A binder for this site on a gammaproteobacterial primosomal protein had to cover nonpolar side chains on both a loop and a helix, while accommodating the acidic groups beside them.

Target sequence: MPHSHDDEHAQPASPLDNAPEDVKLAVDLIYLLESNEIDPRTALSALAMVKADLERKIAQPTTQEQG

Starting nanobody: QVQLVESGGGLVQAGDSLRLSCAASGRTGKTLYTGWFRQALGKEREFVAVIIWSSGVPYYTDSVKGRFTISRDNAKNTVYLQMNSLKPEDTAVYYCARLSIDRDPDSGEPTRYSYWGQGTQVTVSS

Structure prediction before any mutation:
């Protein structure tokens, strides 16, 4: 069964392992988009939604809501 | 198999410029990125710059922004690092590395492969 001899999830060491976290994440996202051949216009539209979600989360200091 | 060969290193004075080249040969598969990394004596290897191959978009570590420029020449399968306003702290062995995507011919699954050059010494005297 795949769980005893399965190395298909093993990944080679990345040259960027010690790069800033945002660079590493950006490159991983680009890999996902390119390896799945996602249409760039579709990807851009989706990323705009992700951007808006993250901006809302950053702007929501829920700890400031005193009950 | 991909072989990466760096060139352009040397001994220079603070304030000088150097241009490093990294030529790739024997290339197969699709390149995701090529980057420059450096290792000073007694320190860990650190990220300097990376360029996304498909778009040409670059990213840099903070200490080199405004001084170093990474670029690529698709036709020559070569990446460059233009290093301006060099400082003694830039002294290191500079390595290029490439990450490529290839598909397993049997499964069709994408796999990432990394390749490293052997490095070129840059020494900046004050």
């Amino acid at each position: 069964m795949p769980h005893s001899h399965d190395d298909e999830h093993a990944q080679p060491a990345s040259p960027l392992d010690n790069a800033p976290e945002d660079v590493k994440l950006a490159v991983d996202l680009i890999y996902l988009l390119e390896s799945n051949e996602i249409d760039p216009r579709t990807a851009l539209s989706a990323l705009a939604m992700v951007k808006a979600d993250l901006e809302r989360k950053i702007a929501q200091p829920t700890t400031q809501e005193q009950g | 198999q991909v072989q990466l060969v760096e060139s352009g290193g040397g001994l220079v004075q603070a304030g000088d410029s150097l241009r490093l080249s990294c030529a790739a040969s024997g290339r197969t598969g699709k390149t995701l990125y090529t980057g420059w990394f450096r290792q000073a004596l007694g320190k860990e290897r650190e990220f300097v710059a990376v360029i996304i191959w498909s778009s040409g978009v670059p990213y840099y570590t903070d200490s080199v922004k405004g001084r170093f420029t990474i670029s690529r020449d698709n036709a020559k399968n070569t990446v460059y690092l233009q290093m301006n306003s060099l400082k003694p702290e830039d002294t290191a062995v500079y390595y290029c590395a490439r990450l490529s995507i290839d598909r397993d011919p049997d499964s069709g699954e994408p796999t990432r492969y990394s390749y490293w050059g052997q490095g070129t010494q840059v020494t900046v005297s004050s």

Numbering is sequential along each chain, with no antibody scheme. However plausible, the structures and binding effects described here were computed, not measured.

Initially, the nanobody's Y33, F37, F47, A97 and W116 gathered around the target's loop residues P15 and L16. Along the target helix, Y31 met the binder's L32, I101 and R112. Each trial made swaps in the template, the best nanobody so far.

Trial 1 swapped L to R at position 32 and Y to I at position 33, and predicted binding was greatly reduced. L32 had rested against target Y31, while Y33 had hydrogen-bonded to target S14 and covered P15, L16 and V27. The variant could not be placed reliably, so its contacts were unknown.

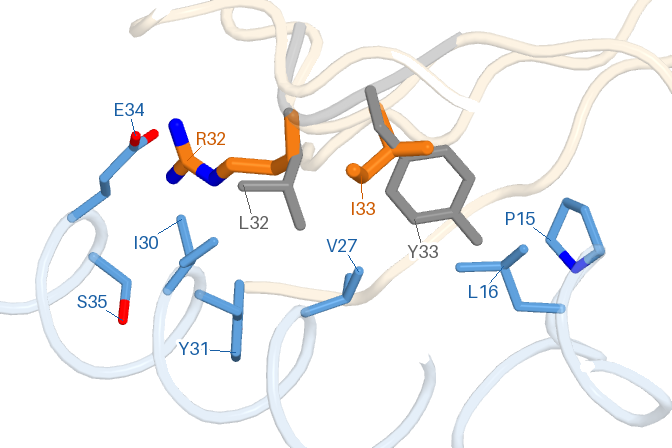
R32 and I33 are overlaid on the template's pose near target L16, V27 and Y31, with old side chains gray, new ones orange and target residues blue. Only one of the repeated predictions is pictured each time, with dashes for its possible hydrogen bonds; the description keeps to bonds found in a majority of the models.

Trial 2 combined Y to R at position 33 with L to V at position 99. Computed binding fell sharply, again without a dependable pose. L99 had only grazed target P15, making the replacement of an aromatic ring with a charge beside nonpolar residues the likelier cause.

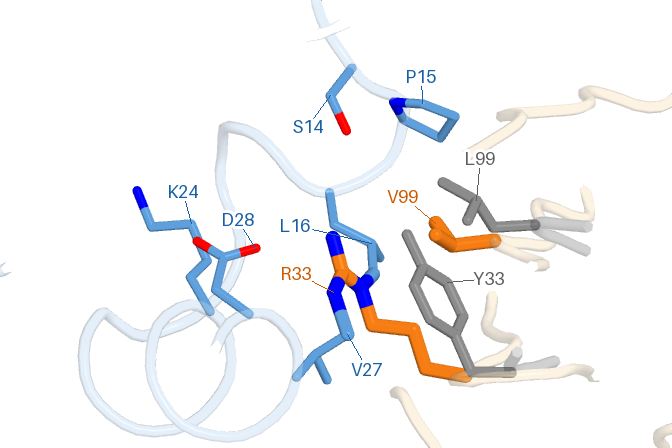
The swaps to R33 and V99 are shown with target P15, L16 and V27.

In trial 3, L to G at position 99 and S to D at position 100 improved predicted binding, and both were kept. Neither new residue held a steady target contact, but the pose shifted. Binder L32 reached target V27, and binder P110 gained a backbone hydrogen bond with target Y31, while some packing on the target loop was lost. The pair may have acted indirectly by reshaping CDR3.

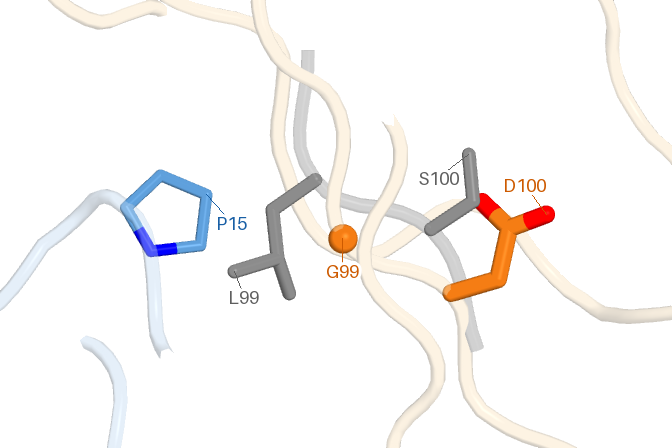
The swaps to G99 and D100 are shown with target P15.

Trial 4, Y to A at position 33 with Y to N at position 113, was far inferior to the new template by the score. Y33 had covered target L16 and V27, whereas alanine scarcely reached V27. Position 113 had no lasting contact either way, which pointed to the missing ring at 33.

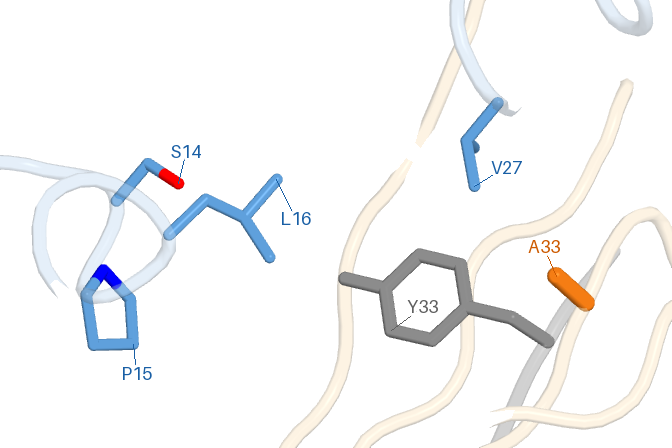
The swap to A33 appears beside target P15, L16 and V27.

Trial 5 swapped L to R at position 32, D to Q at position 106 and Y to D at position 113. Predicted binding was weaker. R32 formed a salt bridge with target D28 but gave up leucine's contacts with V27 and I30, and position 106 left target H3. The shifted pose also lost a salt bridge between binder K30 and target E34. The new charge pair apparently could not repay these losses.

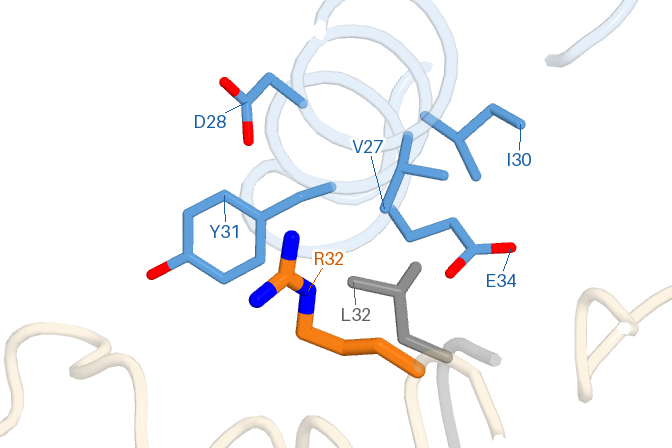
The swap to R32 is shown with target V27, D28, I30 and Y31.

With K to R at position 30 and I to G at position 101, computed binding went down in trial 6. Despite keeping the charge, R30 did not retain the salt bridge to target E34, and glycine removed most of isoleucine's contact with target Y31. Either loss could have mattered.

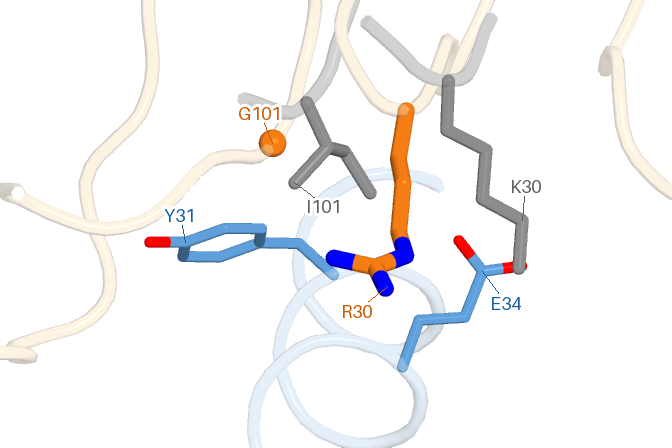
The swaps to R30 and G101 appear with target Y31 and E34.

Trial 7 introduced D to W at position 104, R to Y at position 112 and Y to W at position 113, a set computed to be highly unfavorable. No reliable pose emerged. Of the replaced residues, only R112 had steadily engaged the target, pairing with D28 and lying against Y31, so its loss was the main suspect.

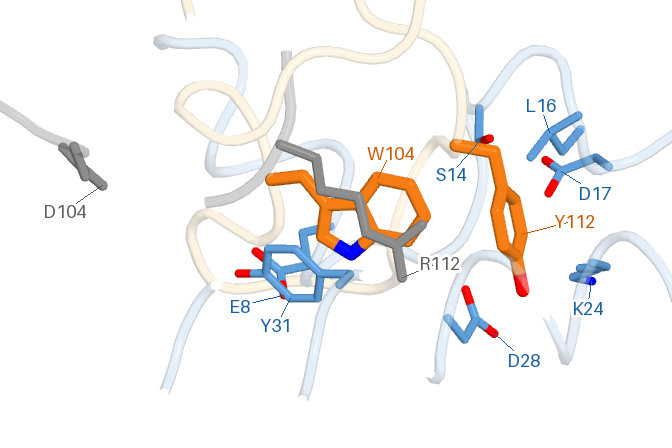
W104 and Y112 are overlaid on the template's pose with target D28 and Y31.

Trial 8 swapped Y to R at position 33, R to H at position 103 and P to A at position 105. Predicted binding was much weaker, and the variant's placement was uncertain. The swaps removed both Y33's ring and the arginine that had paired with target E37.

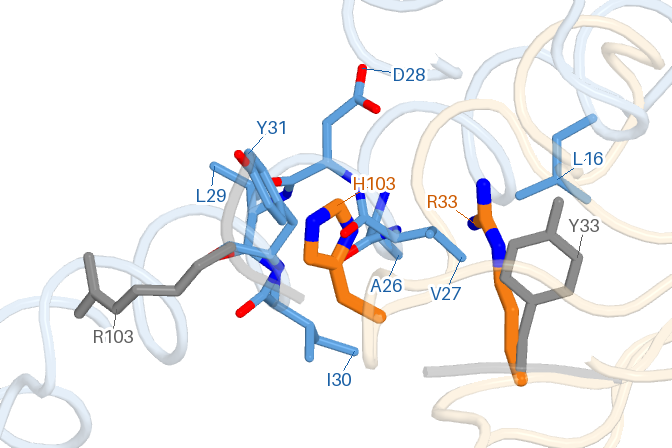
R33 and H103 are overlaid on the template's pose with target L16, V27 and Y31.

In trial 9, D to S at position 100, E to K at position 109 and R to P at position 112 reduced predicted binding. Proline still touched target Y31 but could not replace arginine's salt bridge to D28. That was a plausible cause, although the other swaps, which made no steady contacts, might have contributed indirectly.

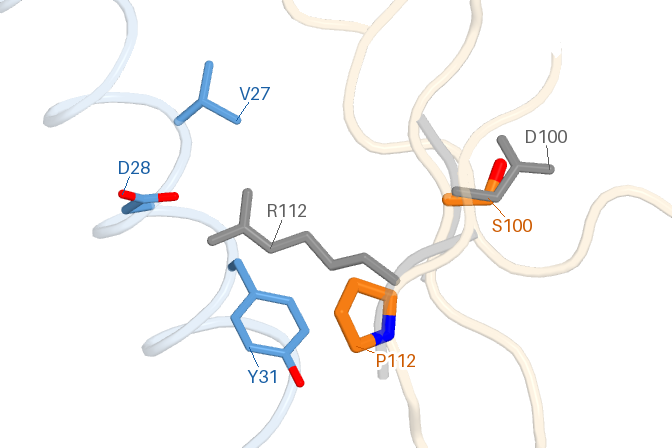
The swaps to S100 and P112 are shown with target V27, D28 and Y31.

Trial 10, D to T at position 104 with T to N at position 111, left predicted binding essentially unchanged. Position 104 still lacked a steady contact, and 111 still brushed target Y31. Binder F37 and F47 regained target L16 without evident benefit, and the template stayed.

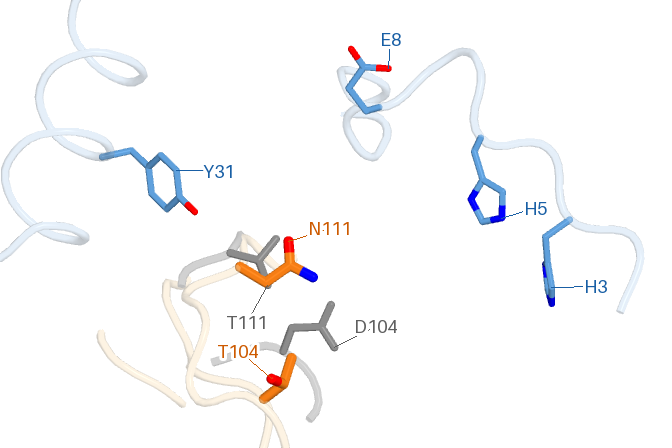
The swaps to T104 and N111 appear with target H3, H5, E8 and Y31.

Trial 11 combined I to S at position 52, Y to L at position 59 and D to N at position 104. Computed binding dropped steeply. L59 preserved contact with target V23, but the small, polar S52 hardly reached target I30, and binder L32 lost V27 and I30. Uncovering this nonpolar patch probably did the damage.

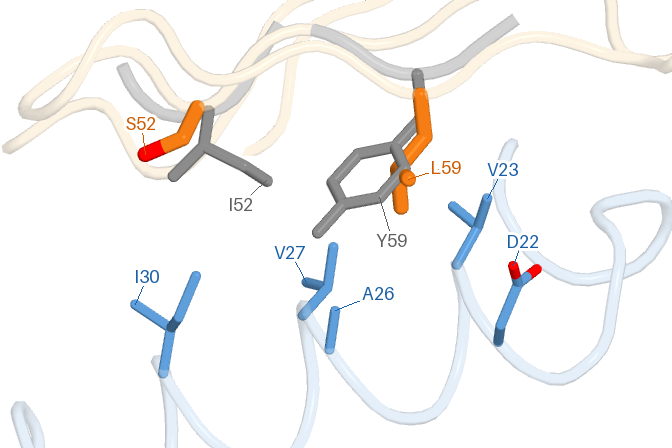
The swaps to S52 and L59 are shown with target V23, V27 and I30.

Trial 12 swapped L to P at position 32 and Y to W at position 113, and was inferior by the score. In a shifted pose, proline kept target Y31 but lost V27 and I30, while W113 merely skimmed Y31. As in trial 5, leucine's nonpolar reach seemed to matter.

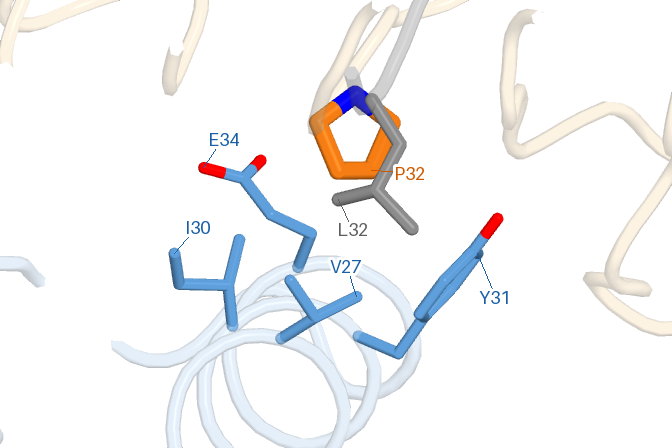
The swap to P32 appears beside target V27, I30 and Y31.

In trial 13, Y to M at position 33, I to V at position 52 and T to M at position 111 greatly reduced predicted binding. Without a trustworthy pose, the cause was unclear, though simply staying hydrophobic at 33 and 52 may not have sufficed to cover target L16, V27 and I30.

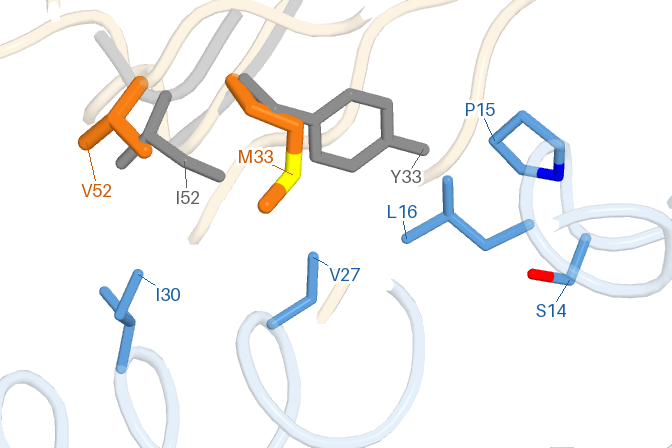
The swaps to M33 and V52 are shown with target L16, V27 and I30.

Trial 14 swapped S to T at position 107, T to S at position 111 and Y to E at position 113. Computed binding went up, and this variant became the template. The contacts did not explain the gain: position 111 still grazed target Y31, and the other two had no steady partners.

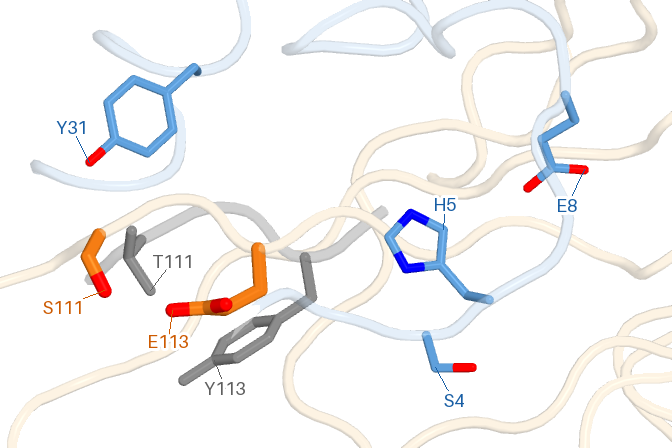
The swaps to S111 and E113 appear with target H5, E8 and Y31.

Trial 15 paired Y to L at position 59 with R to Y at position 103. Predicted binding was stronger, and both were carried forward. Y103 kept the hydrogen bond to the backbone of target S35 but lost the salt bridge to E37. Position 59 let go of target V23, which binder F47 picked up. Binder K30 traded its salt bridge with target E34 for a hydrogen bond to that residue's backbone. Neither swap could be credited alone.

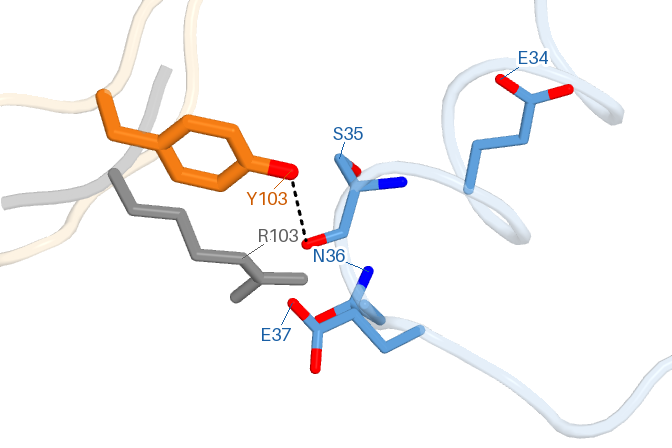
The swap to Y103 is shown with target E34, S35 and E37.

Trial 16, S to P at position 54 with I to H at position 101, was computed to be very unfavorable. Proline removed serine's hydrogen bond to target E34. Histidine made its own bond to E34 but lost isoleucine's contact with target S35, while binder K30 and F47 also lost contacts. The new bond apparently did not compensate.

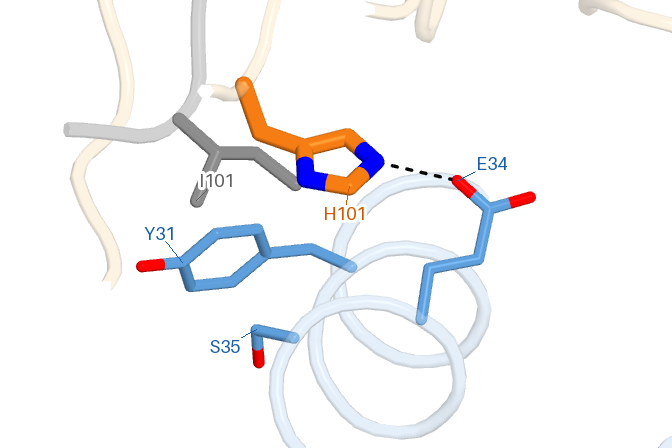
The swap to H101 appears beside target Y31, E34 and S35.

The best design came from trial 15, carrying L59, G99, D100, Y103, T107, S111 and E113. Its predicted binding was far stronger than the starting nanobody's, although confidence in the modelled interface was only moderate.

Final sequence: QVQLVESGGGLVQAGDSLRLSCAASGRTGKTLYTGWFRQALGKEREFVAVIIWSSGVPLYTDSVKGRFTISRDNAKNTVYLQMNSLKPEDTAVYYCARGDIDYDPDTGEPSRESYWGQGTQVTVSS

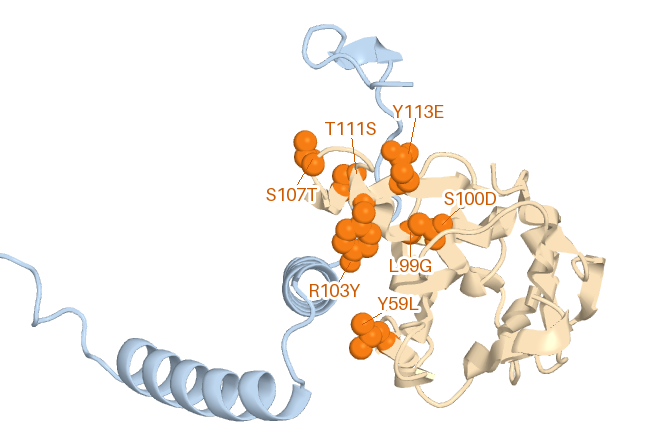
The final complex shows the target in pale blue, the binder in pale orange and the changed side chains as orange spheres.

Overall, the predictions favored a nonpolar core: aromatic Y33 over target P15, L16 and V27, aliphatic L32 and I52 around target I30, and I101 against target Y31. The binder's framework residues F37, F47 and W116 completed the cover of the loop. Around this core, they favored positively charged R112 opposite target D28, a small hydrogen-bonding residue at binder position 54 for target E34, and donors at binder positions 30 and 103 for the target backbone.

The predictions disfavored variants that replaced Y33 or R112, shrank or charged the core, or put proline at contact positions, even when a new polar bond appeared. Gains came mostly from CDR3 positions with little direct contact and from the interface's edge. Because every trial combined swaps, these individual preferences remained inferences.